# Shaping a minibinder against a MazF-like toxin

A phenylalanine on one of the target's helices offers a greasy ring in a site fringed with charged side chains. The target is a bacterial MazF-like programmed cell death toxin, and the binder is a helical protein of 83 residues. All structures and binding effects here come from computation rather than measurement.

Target sequence: MNNLGEGWAFIDTNVWFYAFTGNDPEKHQRAVEVIKRYGKSIQVSTQVINELCLNLKKKADFLEKGIREIIRQFFRKYKVIKPDEETMLLASELRERYRLSFWDSLIVAAALEGEAKILVTEDMHPGLVVEKLKIINPFLP

Starting binder: DDDDVFEFLLMAPILKRELVKALKDKVDVEPIEEVLKTEEFSDIAVRVFKNVVKSDKSGDEDKIFKEWLEEMKKELAKLLAKR

Computed backbone of the complex, before any changes:
């Protein structure tokens, strides 16, 4: 699979959701494989963490004790990008240039600011390259 | 340790699915799923997972999971009997 060398892999909310839930066993297995492969080279943003926590509460019956543990683990294990004004302005430019959706543009902007080489997600167009960021869908053959 | 907790979080969904499969022919699925959502179940599941990992000498994730599953079948049966 991809050899990042000294690069970062930004992993989007949907991949994490499959990893922490059992509704789709095949996507769960694949998501866990991806997370273990990139290990310490993983980035997320606070938006990813917040979206994940919301989805786990609403769709997977997570209790707040579990939510707090998710938060602690992400900040302990991974590089967490914290969006700011520059992120929001970059996202706006990306929406104009690449016709990304509003929330997707913020994810892509955070990944670019973290200098990720790839964005791993089920969404967006597989193989799309935004600036130097390659978008990969881990669930496709 | 903290790595054990993260591993637990990643593997718990599969454990729950296998527990439902193991008991669905003997017990209605709805009571099983209700117990699986409780904090009591989660606390037991984490504790048993940590114990299995601590006692494991192989490092074989499949063996660790099978041992965890077998212990949790026993614990789930106890929890269901209380209802």
């Amino acid at each position: 699979m991809n050899n990042l060398g000294e690069g970062w892999a930004f992993i989007d909310t949907n991949v994490w959701f499959y990893a922490f839930t059992g509704n789709d066993p095949e996507k769960h297995q694949r998501a866990v494989e991806v997370i273990k492969r990139y290990g310490k080279s993983i980035q997320v943003s606070t938006q990813v963490i917040n979206e994940l926590c919301l989805n786990l509460k609403k769709k997977a019956d997570f209790l707040e004790k579990g939510i707090r543990e998710i938060i602690r683990q992400f900040f302990r294990k991974y590089k967490v990008i914290k969006p700011d004004e520059e992120t929001m302005l970059l996202a706006s430019e990306l929406r104009e240039r690449y016709r990304l959706s509003f929330w997707d543009s913020l994810i892509v902007a955070a990944a670019l600011e973290g200098e990720a080489k790839i964005l791993v997600t089920e969404d967006m167009h597989p193989g799309l390259v935004v600036e130097k960021l390659k978008i990969i869908n881990p669930f496709l053959p | 340790d903290d790595d054990d907790v993260f591993e637990f979080l990643l593997m718990a969904p599969i454990l729950k699915r296998e527990l439902v499969k193991a008991l669905k022919d003997k017990v209605d699925v709805e009571p099983i799923e209700e117990v699986l959502k409780t904090e009591e179940f989660s606390d037991i599941a984490v504790r048993v997972f940590k114990n299995v990992v601590k006692s494991d000498k192989s490092g074989d994730e499949d063996k660790i999971f099978k041992e965890w599953l077998e212990e949790m079948k026993k614990e789930l049966a106890k929890l269901l009997a209380k209802r």

Binder helix 1 lies across that ring, target Phe20, while helices 2, 3 and 4 add salt bridges. Each design is built on and compared with the best so far, called the template. All substitutions are in the binder.

## The face of helix 1

Should the design with F6L, L10I and R17K be considered a gain-of-binding variant?

Result: No, it is predicted to lose much of its binding. In the template, binder Phe6 and Leu10 both rest on target Phe20, and binder Arg17 meets target Pro25. The variant cannot be placed reliably on the target, and no single substitution can be blamed.

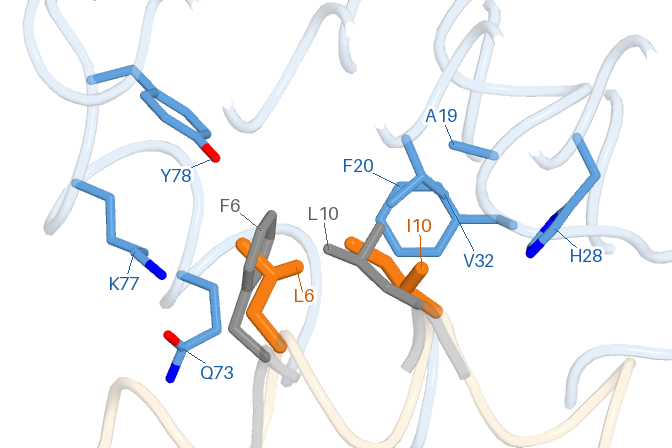
F6L and L10I near target Phe20, His28 and Tyr78, with old side chains gray, new ones orange and target residues blue. In every panel, a dashed line is a polar contact in that particular model; a bond that most other predictions lack is treated as absent in the text.

Is F6M expected to increase affinity for the target?

Result: Yes, an increase is expected, and Met6 enters the template. Like phenylalanine, it contacts target Phe20, Gln73, Lys77 and Tyr78. Binder Leu9 now reaches target Ile70 and binder Leu10 reaches target Ile35, though binder Asp2 loses some contacts. Flexible methionine may let the helix settle more snugly.

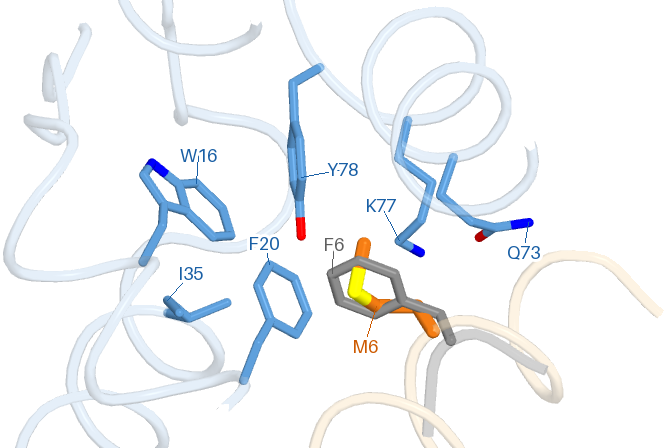
F6M among target Phe20, Gln73, Lys77 and Tyr78.

## Around target Lys65 and Glu69

Should S42H go into an affinity-maturation round?

Result: Optional; predicted binding seems unaffected, and the template keeps serine. Ser42, on helix 3, has no lasting contact with the target. Histidine hydrogen-bonds to target Glu69, but binder Val5 loses touch with that residue, so the changes may cancel.

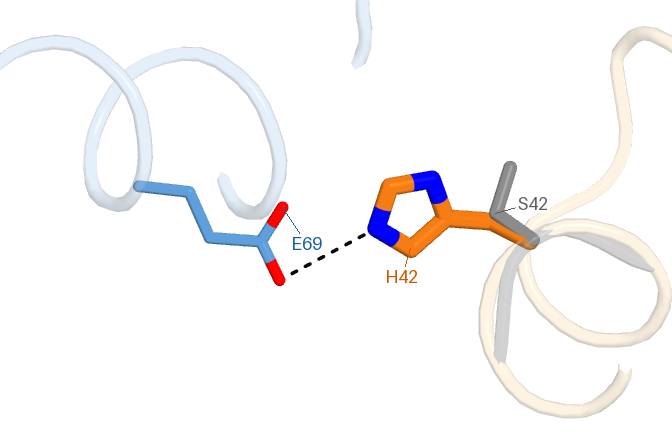
S42H beside target Glu69.

Does the design with L9F, L10I and E39R hold on to the target more tightly?

Result: Seemingly not; its modelled grip loosens sharply. Phe9 adds contacts with target Phe62 and Glu69, but Ile10 loses target Ile35. Arg39 replaces a salt bridge to target Lys65 with a like charge nearby, and binder Lys37 loses its bridge to target Asp61. Repulsion and poorer packing are both plausible causes.

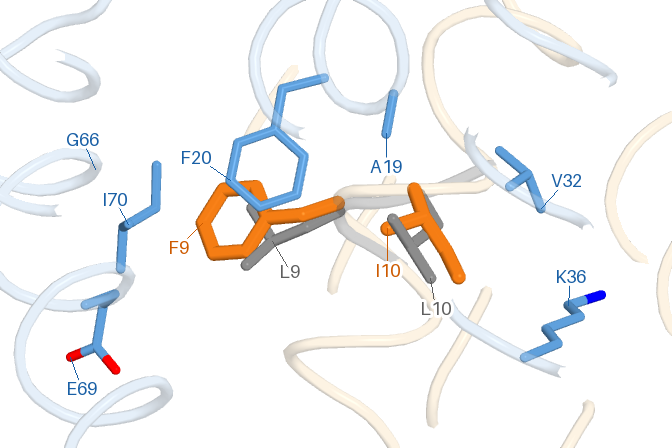
L9F and L10I near target Phe20, Val32 and Ile70.

## Along helix 1

Does the F8W variant bind more tightly than the template?

Result: No, it is predicted to bind less tightly. Neither ring at this helix 1 position engages the target consistently, so the contacts do not explain the loss.

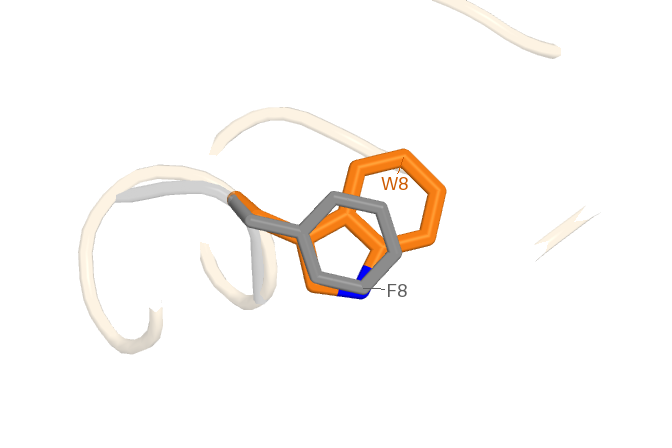
F8W, with no target residue close enough to draw.

Should L10S be considered a gain-of-binding variant?

Result: No, a large loss is predicted. Binder Leu10 nestles against target Phe20, Val32 and Ile35, with a backbone hydrogen bond to His28. With serine, no dependable binding arrangement emerges, probably because a small polar group leaves this hydrophobic patch unfilled.

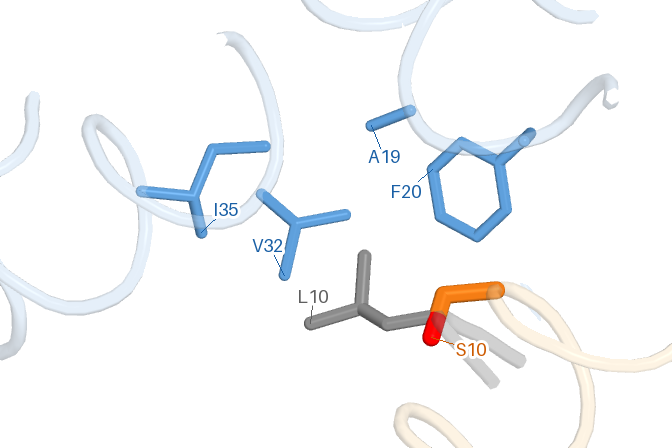
L10S facing target Ala19, Phe20, Val32 and Ile35.

Are M6N, P13H and E61D together expected to increase affinity?

Result: No; a steep decrease is expected. Binder Met6 and Pro13 both touch target Phe20, while binder Glu61 pairs with target Lys36. The variant's position on the target becomes uncertain. Polar groups around Phe20 are a reasonable suspect, but this design cannot separate the three effects.

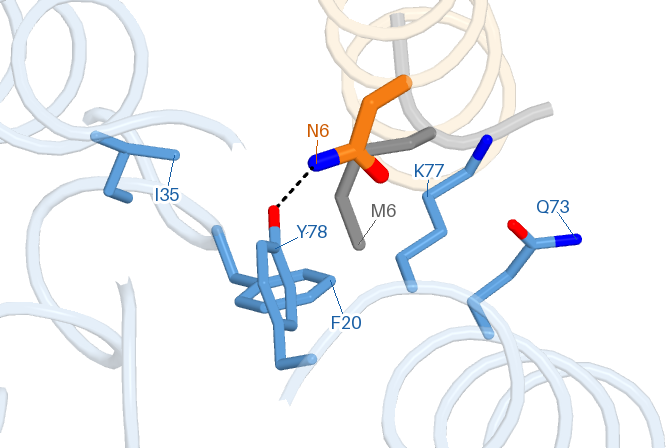
M6N near target Phe20, Gln73, Lys77 and Tyr78.

Should the combination of D2H, E7Y and T38M go into an affinity-maturation round?

Result: No; it seems to undermine predicted binding severely. Binder Asp2 and Glu7 form salt bridges with target Arg76 and Lys36, whereas His2 merely leans on Arg76 and Tyr7 grazes Lys36. In a loop, Met38 gives up threonine's faint contact with target Leu63. The lost charge pairs may be responsible, though neither is tested alone.

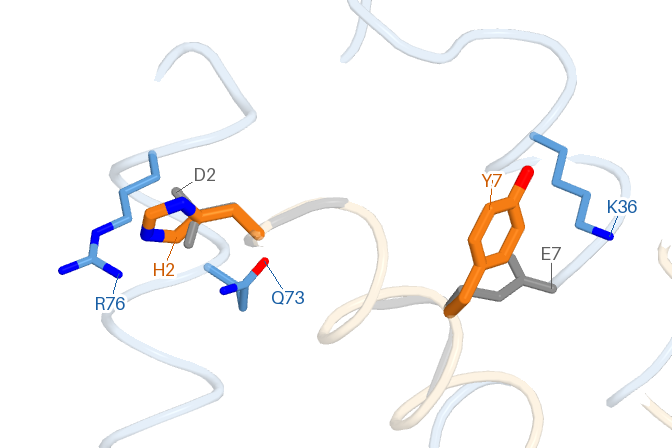
D2H and E7Y with target Arg76, Gln73 and Lys36.

Does the L9Y variant hold on to the target more tightly?

Result: Seemingly not; its computed grip stays similar, and the template keeps Leu9. Tyrosine retains leucine's contacts with target Phe20 and Ile70 and adds Phe62 and Glu69. The position appears to have room for a ring without rewarding bulk alone.

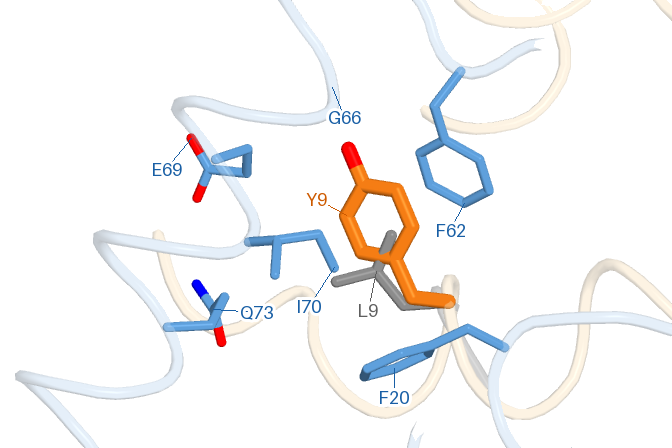
L9Y among target Phe20, Phe62, Glu69 and Ile70.

Does the P13A variant bind more tightly than the template?

Result: No, far less tightly in the prediction. Binder Pro13 sits against target Phe20, Thr21 and His28. Alanine loses His28 and gains a backbone hydrogen bond to target Gly22. Binder Leu10 also loses its His28 bond and Ile35 contact, and binder Glu7 its salt bridge, suggesting that the helix shifts.

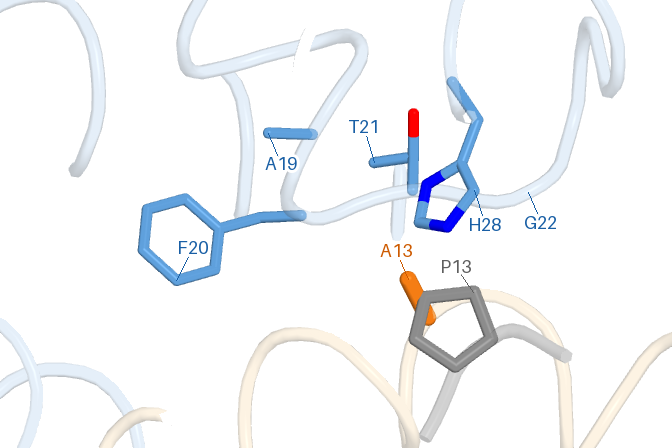
P13A near target Phe20, Thr21, Gly22 and His28.

Should P13I be considered a gain-of-binding variant?

Result: No, it is predicted to lose binding heavily. Isoleucine puts a larger hydrophobic group where proline meets target Phe20, Thr21 and His28, and no convincing complex results. Since smaller and larger replacements both fare badly, proline's ring shape or its effect on the backbone probably matters.

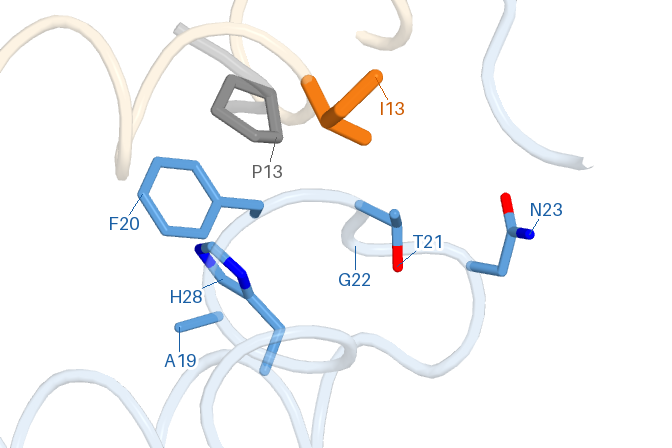
P13I near target Phe20, Thr21 and His28.

## The charged rim

Are I14K, S42H and V46K together expected to increase affinity?

Result: Yes, an increase is expected, and all three join the template. On helix 3, His42 hydrogen-bonds to target Glu69, and Lys46 forms a salt bridge with it, where serine and valine made no regular contact. On helix 1, Lys14 only brushes target His28, which isoleucine lay against. S42H alone was neutral, so the new charge pair is an appealing explanation, but it is not isolated.

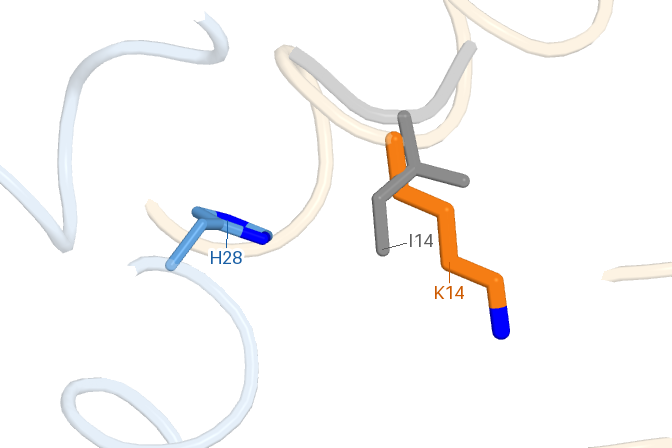
I14K beside target His28.

Should E61D go into an affinity-maturation round?

Result: Optional; predicted binding is about the same, and Glu61 stays. On helix 4, the shorter aspartate still reaches target Lys36, preserving the salt bridge.

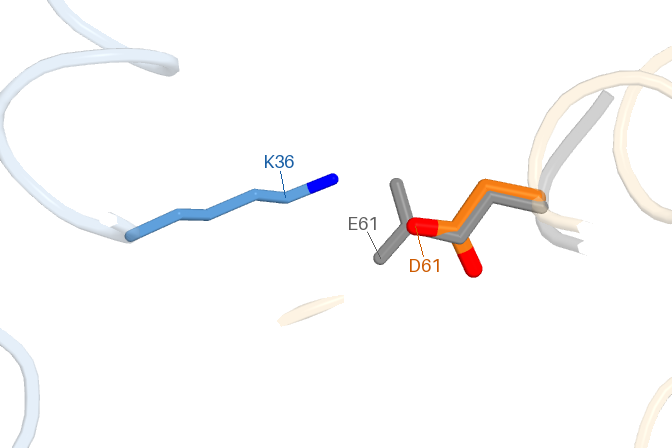
E61D beside target Lys36.

Does the E61S variant hold on to the target more tightly?

Result: Seemingly not; its modelled grip stays similar, and the template is unchanged. Serine gives up the bridge to target Lys36 at no evident cost, perhaps because binder Glu7 also pairs with that lysine.

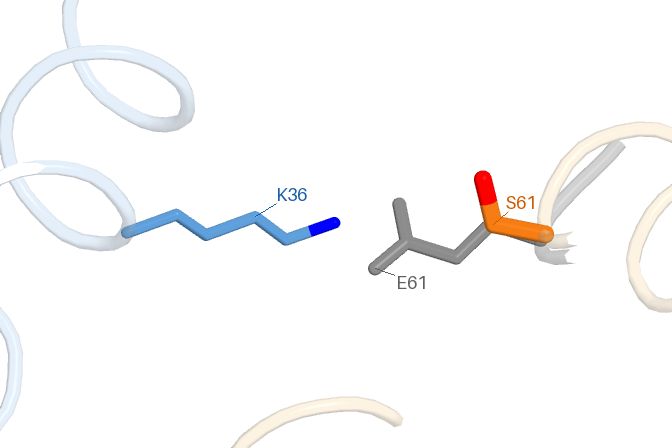
E61S and target Lys36.

## Either side of target Phe20

Does the L10F variant bind more tightly than the template?

Result: No, it is predicted to bind much less tightly. Phenylalanine keeps leucine's contacts and adds target Ala19. However, binder Pro13 comes off target Phe20, and binder Met6 loses a backbone hydrogen bond to target Gln73. The ring may be too bulky, levering its neighbours away.

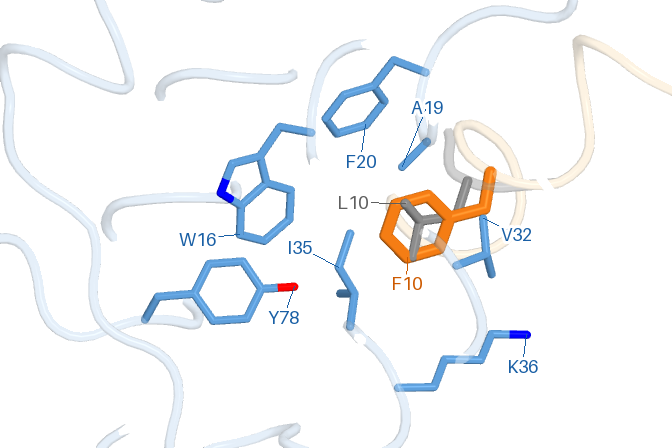
L10F among target Ala19, Phe20, Val32 and Ile35.

Should L9H be considered a gain-of-binding variant?

Result: Yes, it is predicted to gain binding, and His9 enters the template. Histidine keeps leucine's contacts with target Phe20 and Ile70, adds Gly66, and hydrogen-bonds to Glu69, which leucine only touches. Position 9 lies between greasy and charged surface, and histidine seems to suit both. Tyrosine, neutral on an earlier template, made no such bond.

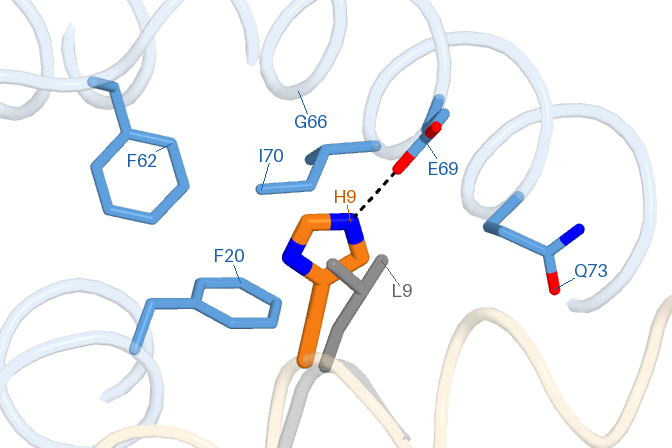
L9H among target Phe20, Gly66, Glu69 and Ile70.

## The whole interface

The best design carries F6M, L9H, I14K, S42H and V46K. It is predicted to bind far better than the starting binder, with a confidently modelled interface.

Final binder: DDDDVMEFHLMAPKLKRELVKALKDKVDVEPIEEVLKTEEFHDIAKRVFKNVVKSDKSGDEDKIFKEWLEEMKKELAKLLAKR

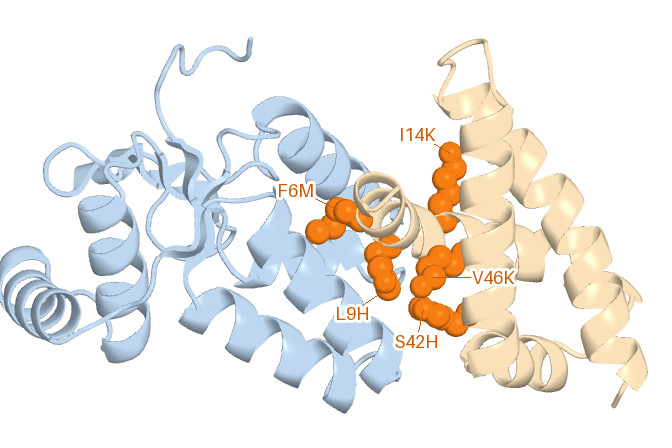
The final complex, with the target pale blue, the binder pale orange and side chains that differ from the start as orange spheres.

The predictions favor a close fit around target Phe20, supplied by binder positions 6, 9, 10 and 13. They prefer flexible, hydrophobic methionine at 6, a ring that can hydrogen-bond to target Glu69 at 9, leucine at 10 and proline at 13. Positions 10 and 13 look especially strict, since both smaller and larger replacements cost heavily. Tryptophan at 8 is also best avoided.

Around this core, the predictions favor complementary charge, though the evidence comes from combined substitutions. Acids at binder positions 2, 7 and 39 face target Arg76, Lys36 and Lys65, while binder His42 and Lys46 meet target Glu69. Avoid stripping those acids or placing a positive charge beside target Lys65. The salt bridge from binder position 61, by contrast, appears dispensable.